Mutating a nanobody against a Clostridium LpdD-like protein

The target was the LpdD-like chaperone-like domain-containing protein from Clostridium.

Target sequence, possibly one domain of the protein: MIKIERCYKNINIKLEAIFVGDDLCAVVTGGDKPHVGAISVYSKEEGIKTISLKNHKDYIIGEIFINSIKDSFNGNISVSCGIHIDNISKEQIEDIYECCNKIFQESKVELYKVTTNLNEVEK

Starting nanobody, numbered sequentially rather than by an antibody scheme: EVQLVESGGGLVKPGGSLRLSCAASGFTFSSHPMAWFRQAPGKEREFVSAIETDGNSFYVDSVKGRFTISRDNAKNSLYLQMNSLRAEDTAVYYCAATYKDDRGRGINFYWGQGTLVTVSS

Predicted structure:
């Protein structure tokens, strides 16, 4: 299980991810009222497919997460995103992306670390 | 055939420095994220550092500020500069190349044979 939570300029964002067999299921939440704004799924065969709820741009964050790991990670990936701040400013939007980028880089470190707990596949 | 050959290991006193090298062949080096792992006697192999194809790098907390990973795509080489070495850094260090495999779990690696680093008074 991967869990990363960071507070950046008073904006709190959390990533939680579990392995589902060989696949990864992630949830990215934050702000004042965490929720589900978009869900994305990735496979090599189908690429990224996203369902966004009305007027939510959370899909941008979820697709960034998928794109950050899909070239190295072998399984399918799902991510549910919901970050909400009432009356969000342009500066706060930029701060959210910066915080998410840091969290996603840390999640890569955790994925590399978890590899030491999996059986090595000999080719 | 993919080959990863580490060098630069040896005996060093605490506080000292070593530079590890990894010569890669048999694949398009510039298209693969690369990593260093290490395995101390009696312990499981553990992640140390990784570097992406664009040069973006990652470190476990225990080596941040002391170790620097780098790559030279023209020479198909991966490096690990290790400064301020401590006894707990004693391990066999492995070069690793990522690859995609439909049947793989997590991140898949080709491994080198390792180079021994001993940090002792």
């Amino acid at each position: 299980m991967i869990k990363i939570e960071r507070c950046y300029k008073n904006i709190n964002i959390k990533l939680e991810a579990i392995f589902v067999g060989d696949d990864l299921c992630a949830v990215v939440t934050g702000g004042d009222k965490p929720h589900v704004g978009a869900i994305s799924v990735y496979s090599k065969e189908e690429g990224i497919k996203t369902i966004s709820l009305k007027n939510h741009k959370d899909y941008i964050i979820g697709e960034i997460f998928i794109n950050s790991i899909k070239d190295s990670f072998n399984g399918n990936i799902s991510v549910s995103c919901g970050i909400h701040i009432d009356n969000i400013s342009k500066e706060q939007i930029e701060d959210i992306y910066e915080c998410c980028n840091k969290i996603f880089q840390e999640s890569k470190v955790e994925l590399y670390k978890v590899t030491t707990n999996l059986n090595e596949v000999e080719k | 055939e993919v080959q990863l050959v580490e060098s630069g290991g040896g005996l060093v006193k605490p506080g000292g420095s070593l530079r590890l090298s990894c010569a890669a062949s048999g694949f398009t080096f510039s298209s693969h994220p690369m990593a260093w792992f290490r395995q101390a006697p009696g312990k499981e192999r553990e992640f140390v550092s990784a570097i992406e194809t664009d040069g973006n790098s990652f470190y476990v907390d225990s080596v941040k500020g002391r170790f620097t990973i780098s790559r030279d795509n023209a020479k198909n080489s991966l490096y690990l500069q290790m400064n301020s070495l401590r006894a707990e850094d004693t391990a066999v260090y492995y070069c690793a190349a990522t690859y995609k495999d439909d049947r793989g779990r997590g991140i898949n690696f080709y491994w080198g044979q390792g180079t021994l680093v001993t940090v002792s008074s």

All structures and outcomes here are model predictions, not experimental results.

1. Alanine 50 to tryptophan, together with glycine 106 to leucine, seemed to hurt predicted binding badly, so the starting nanobody remained the reference. Ala50 in CDR2 had rested against target Tyr112, and Gly106 in CDR3 had hydrogen-bonded through its backbone to target Asn74. The mutant could not be placed reliably on the target. Either larger side chain might have crowded a close contact, but this step could not separate them.

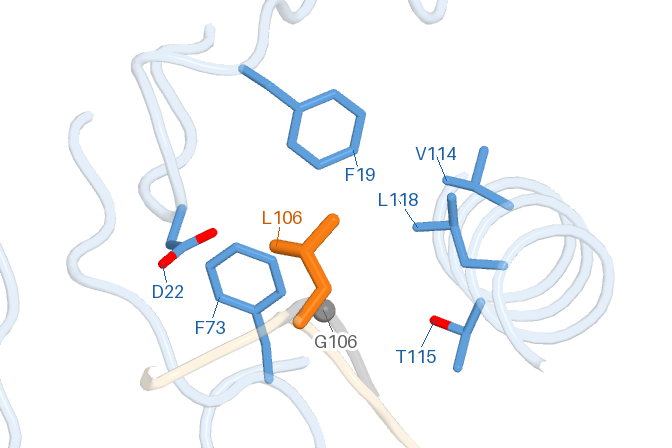
Glycine 106 to leucine, with the old residue in gray, the new one in orange and target residues, including Phe73, Val114 and Leu118, in blue. Only one of the repeated predictions is pictured each time, with dashes for its possible hydrogen bonds; some don't hold up in repeat predictions, and the text doesn't count them.

2. Glycine 106 to valine was made alone, and predicted binding worsened sharply. No dependable complex emerged to show what became of the backbone bonding to target Asn74. Glycine allows close approaches and backbone angles that branched valine resists, which may be why it suited this stretch of CDR3.

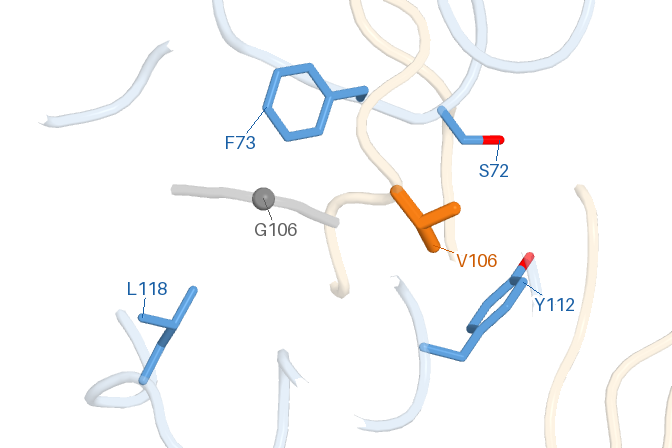
Glycine 106 to valine, laid onto the earlier pose beside target Ser72, Phe73, Tyr112 and Leu118.

3. Lysine 100 to serine and aspartate 101 to tyrosine were evaluated together in CDR3, and the prediction was neutral, leaving the reference unchanged. Lys100 had hydrogen-bonded to the target backbone at Lys70 and Phe73, whereas Ser100 only grazed target Lys44 and Asn74. Asp101 had offered a backbone hydrogen bond to target Asn74 and a salt bridge to target Lys123, while Tyr101 found no lasting partner. These polar contacts may have been worth little because water competes for them.

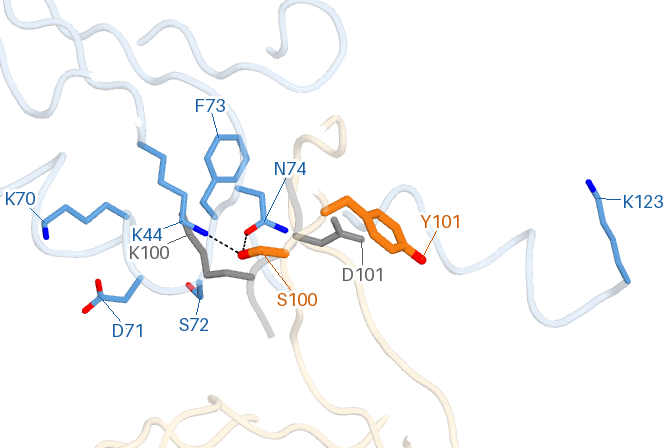
Lysine 100 to serine and aspartate 101 to tyrosine, with target Lys44, Lys70 through Asn74, and Lys123.

4. Alanine 50 to tyrosine appeared very damaging to predicted binding and was dropped. A small CDR2 methyl group had met target Tyr112, and with a ring in its place the model found no convincing arrangement. The likely reading, also consistent with tryptophan in step 1, was that position 50 had little spare room.

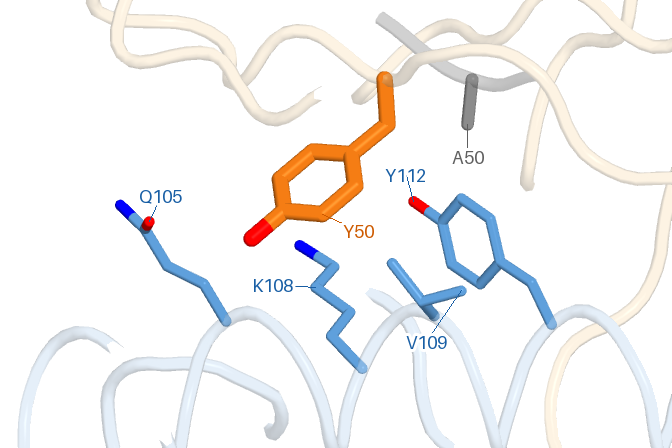
Alanine 50 to tyrosine, with target Gln105, Lys108, Val109 and Tyr112.

5. With glycine 104 to serine, predicted binding held, and the reference stayed. Gly104 in CDR3 had only brushed target Asp22 and Asn74, and serine made similarly faint contact with target Asn74, Asn119 and Glu122. Elsewhere, binder Ile107 gained a backbone hydrogen bond to target Thr115, while binder Lys100 lost its bond to target Phe73, possibly an even trade.

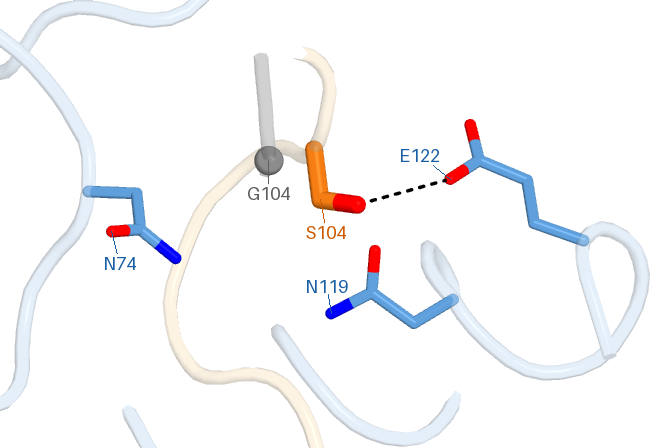
Glycine 104 to serine, with target Asn74, Asn119 and Glu122.

6. Arginine 105 to tyrosine was assessed, and the computed call was neutral, so it was not kept. The CDR3 arginine had leaned on target Asp22. Tyrosine retained that contact, reached target Gly21 and Leu118, and bonded through its backbone to target Asn119, although binder Lys100 again lost its bond to target Phe73. Touching more of the surface brought no evident advantage.

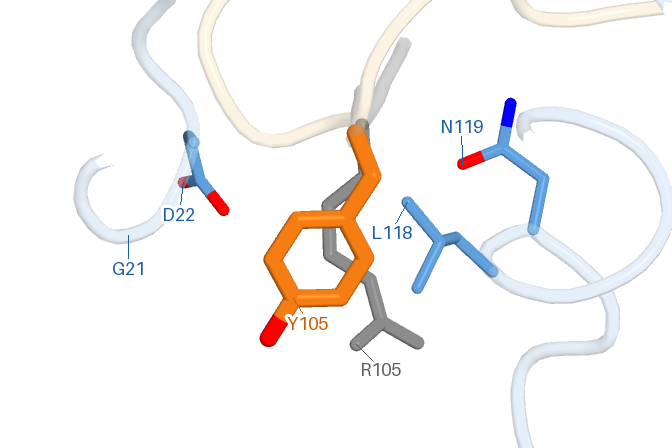
Arginine 105 to tyrosine, with target Gly21, Asp22, Leu118 and Asn119.

7. Arginine 105 to serine seemed not to matter for predicted binding and was also left behind. Serine still touched target Asp22 and added a backbone hydrogen bond to target Asn119. Since arginine, tyrosine and serine performed alike, neither bulk nor positive charge appeared necessary here.

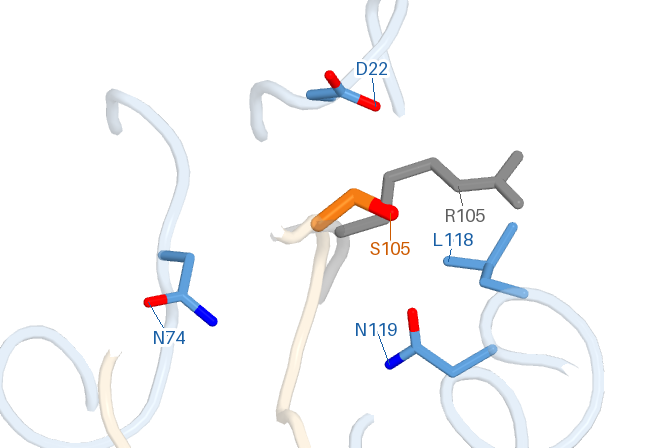
Arginine 105 to serine, with target Asp22, Asn74, Leu118 and Asn119.

8. Alanine 35 to glutamate came with asparagine 56 to threonine, and predicted binding fell far below the reference. Ala35 in CDR1 had made no consistent target contact, while Asn56 in CDR2 had hydrogen-bonded to target Gln105. The mutant had no trustworthy placement. Glutamate may have put charge in a sheltered spot, or threonine may have missed the hydrogen bond, but neither was tested alone.

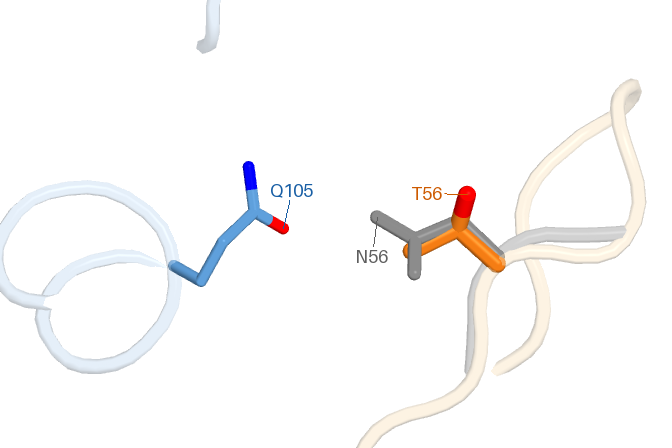
Asparagine 56 to threonine, laid onto the earlier pose beside target Gln105.

9. Phenylalanine 58 to asparagine and arginine 105 to glutamate were evaluated as a pair, and the prediction was strongly unfavorable. Phe58 in CDR2 had covered Gln105, Lys108 and Val109 on a target helix, and binder Arg105 had lain against target Asp22. No reliable complex remained to inspect. Losing nonpolar contact with the helix and bringing a negative charge near an aspartate were both plausible causes.

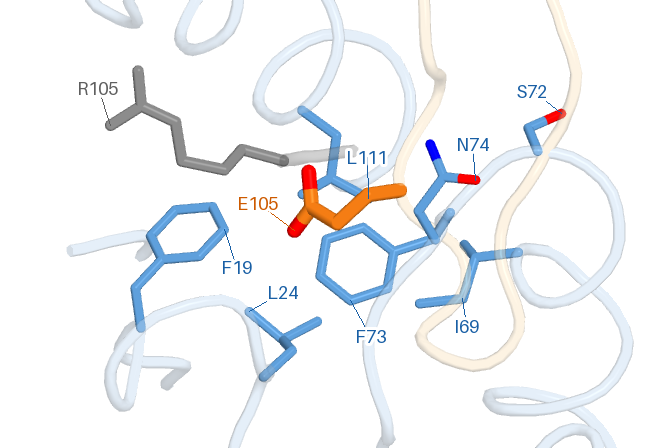
Arginine 105 to glutamate, laid onto the earlier pose with target residues including Ser72, Phe73, Asn74 and Leu111.

10. Arginine 103 to tyrosine appeared to make no real difference to predicted binding, and the reference stood. Neither side chain held a stable contact with the target, which probably explained why this CDR3 position could exchange a charge for a ring.

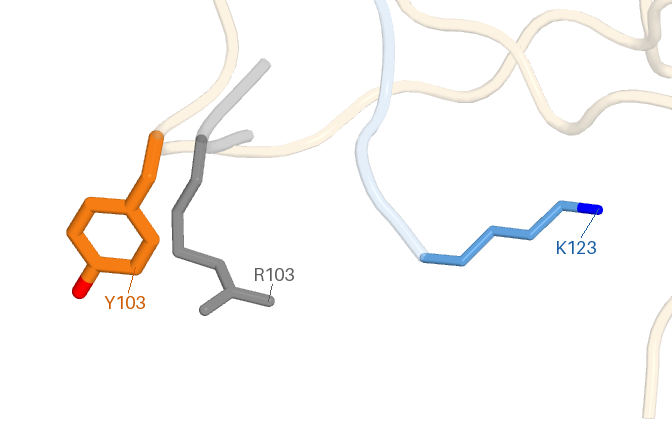
Arginine 103 to tyrosine, with target Lys123.

11. For lysine 100 to histidine plus phenylalanine 109 to aspartate, both in CDR3, predicted binding worsened greatly. Lys100 had engaged the target loop from Lys70 to Phe73, and Phe109 had pressed against target Tyr112. The mutant's position on the target was uncertain. Because Lys100 had been replaceable in step 3, an acid beside the target's ring was a reasonable suspect, though histidine could not be cleared.

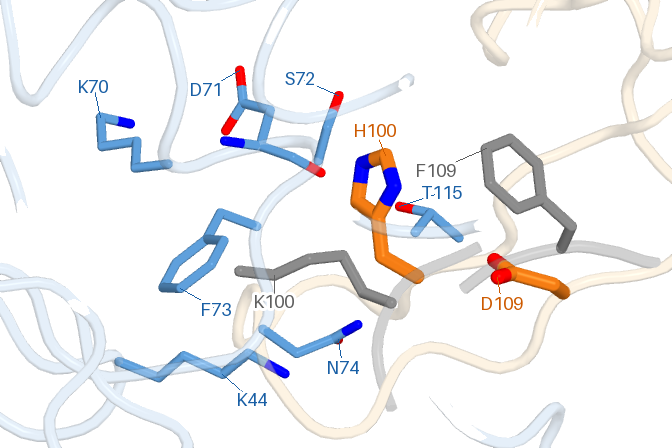
Lysine 100 to histidine and phenylalanine 109 to aspartate, laid onto the earlier pose with target Lys44, Lys70 through Asn74, and Thr115.

12. Phenylalanine 109 to alanine was evaluated alone, and the prediction was favorable, making this the new reference. Position 109 exchanged its contact with target Tyr112 for main-chain hydrogen bonds to the backbone of target Thr116 and Leu118. The nanobody shifted, bringing its Ala35 and Phe58 against target Tyr112 and its Phe37 against target Thr115, while its Val60 left target Lys113. Removing the ring apparently let CDR3 lie along the target's short strand. Aspartate had also removed the ring, but its charge or the accompanying histidine may have prevented this fit.

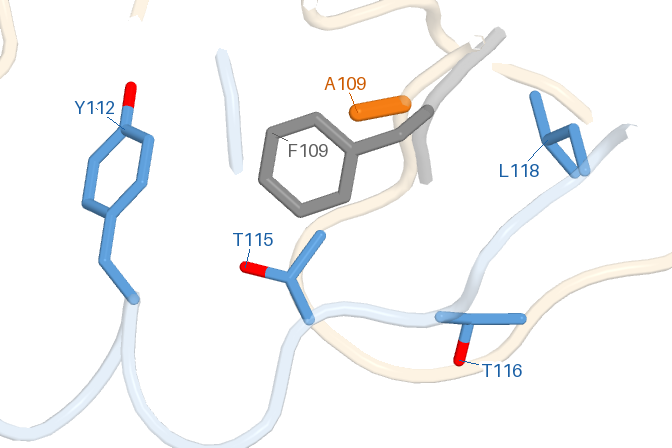
Phenylalanine 109 to alanine, with target Tyr112, Thr115, Thr116 and Leu118.

13. Asparagine 108 to serine seemed to leave predicted binding about where it was, so the reference kept asparagine. Both CDR3 residues sat against target Leu118, and serine added a hydrogen bond to target Asn74. That bond may simply have replaced one to water.

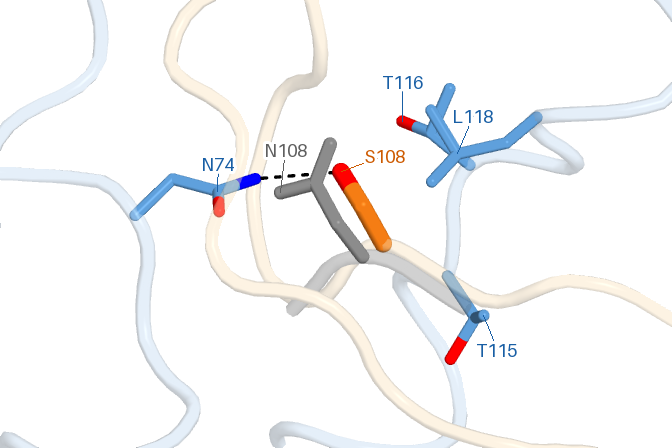
Asparagine 108 to serine, with target Asn74, Thr115, Thr116 and Leu118.

14. With isoleucine 107 to glutamate, predicted binding dropped steeply. In the reference, this CDR3 isoleucine nestled among target Ser72, Leu111, Tyr112 and Thr115 and paired its backbone with target Thr116. Glutamate kept no persistent contact. The nanobody moved, losing the contacts of its Ala35, Glu52 and Asn56 with target Tyr112, Lys108 and Gln105, respectively. The site probably needed a hydrophobic anchor, since burying a carboxylate without a partner is costly.

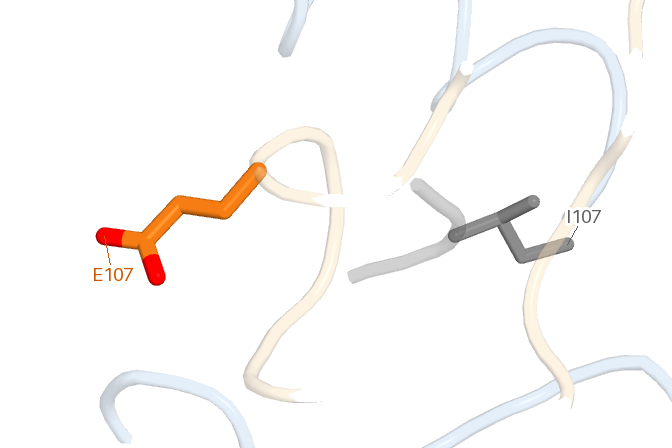
Isoleucine 107 to glutamate, with the old binder laid onto the new pose and no target residue near enough to draw.

15. Asparagine 108 to tyrosine was assessed, and the computed call was strongly unfavorable. Contact with target Leu118 gave way to glancing contact with target Thr115 and Glu120. As the pose shifted, binder Ala35 and Thr98 came off target Tyr112, and binder Phe37 came off target Thr115. Given that serine was tolerated, the ring was probably too large for this position.

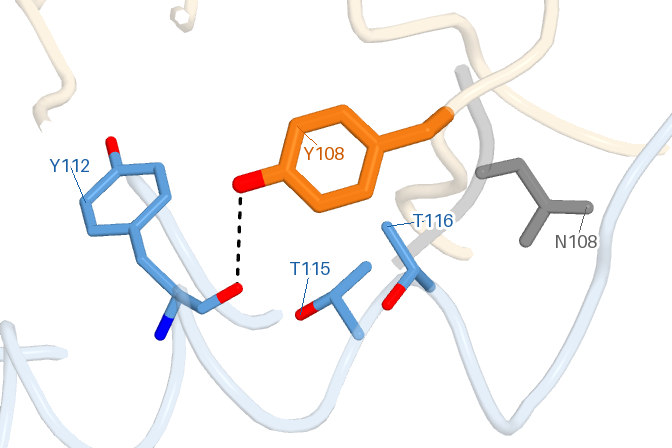
Asparagine 108 to tyrosine, with the old binder laid onto the new pose near target Tyr112, Thr115 and Thr116.

16. Threonine 98 to valine seemed to help predicted binding and joined Ala109 in the reference. Both CDR3 residues touched target Tyr112, and binder Tyr99 lost its contact with target Leu118, so the contacts alone did not explain the gain. Valine has nearly threonine's shape, with a methyl replacing the hydroxyl, and may have been a better neighbor for the aromatic ring.

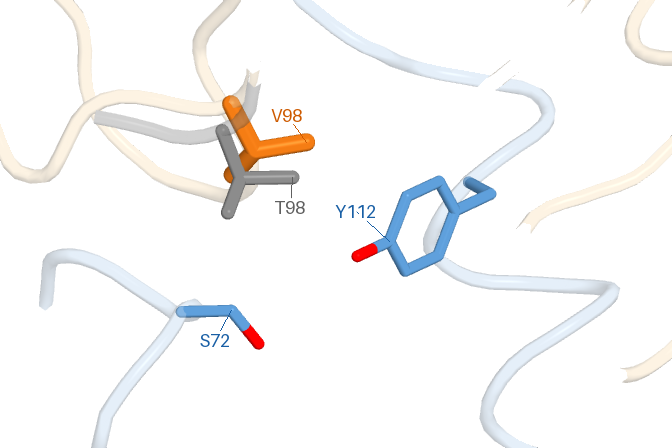
Threonine 98 to valine, with target Ser72 and Tyr112.

17. Phenylalanine 58 to leucine was combined with asparagine 108 to serine, and predicted binding improved, so both were kept. Leu58 preserved contact with target Lys108, Val109 and Tyr112 and added target Gln105, while Ser108 stayed against target Leu118 and hydrogen-bonded to target Asn74. Binder Gly106 and Ile107 gained backbone hydrogen bonds to target Asn74 and Val114, respectively, though Ile107 left target Phe73 and Thr115. Serine's neutral result in step 13 pointed toward leucine fitting the helix better, but that test preceded Val98, so the credit could not be assigned.

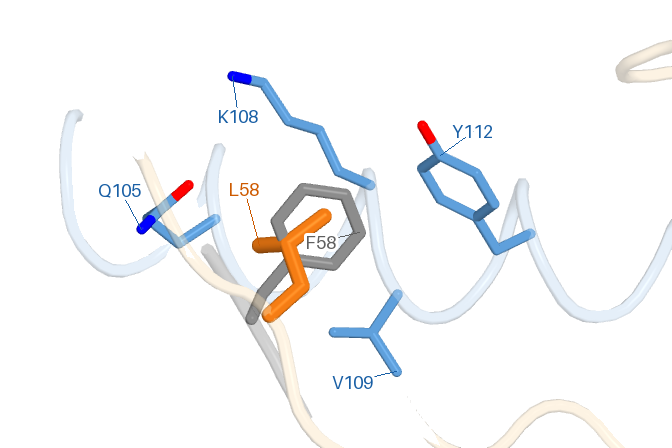
Phenylalanine 58 to leucine, with target Gln105, Lys108, Val109 and Tyr112.

The best design overall came from step 17 and carried phenylalanine 58 to leucine, threonine 98 to valine, asparagine 108 to serine and phenylalanine 109 to alanine. It was predicted to bind far better than the start, with a confidently modelled interface.

Final sequence: EVQLVESGGGLVKPGGSLRLSCAASGFTFSSHPMAWFRQAPGKEREFVSAIETDGNSLYVDSVKGRFTISRDNAKNSLYLQMNSLRAEDTAVYYCAAVYKDDRGRGISAYWGQGTLVTVSS

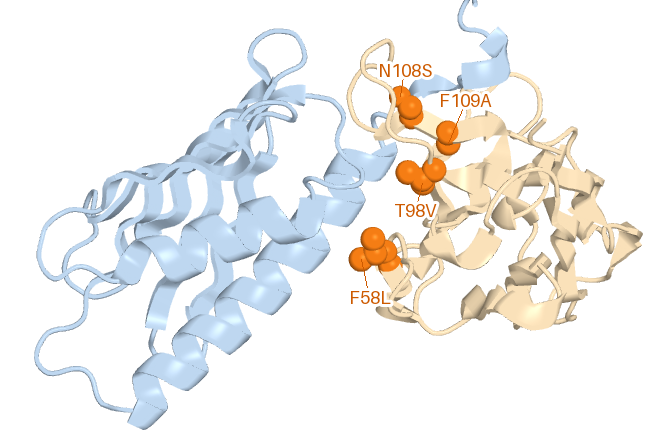
The whole final complex, with the target in pale blue, the binder in pale orange and side chains that differ from the start as orange spheres.

The predictions favored a compact, nonpolar surface around target Tyr112. On the binder, that meant alanine at 50, leucine at 58, valine at 98 and a hydrophobic isoleucine at 107, with framework Phe47 alongside. Binder Glu52 formed a salt bridge with target Lys108 and binder Asn56 hydrogen-bonded to target Gln105, though neither contribution was isolated.

They also favored small CDR3 residues that appeared to let the backbones meet: glycine at 106 against target Asn74, serine or asparagine at 108, and alanine at 109 along target Thr116 and Leu118. Binder positions 100, 101 and 103 to 105 accepted some substitutions without benefit, though all were tested before the pose shifted in step 12.

The clearest things to avoid, by prediction, were an aromatic ring at binder position 50 or 108, a branched side chain at 106 and a negative charge at 107. Acids at 35, 105 and 109 appeared only in paired mutations that fared badly, so they remained suspects.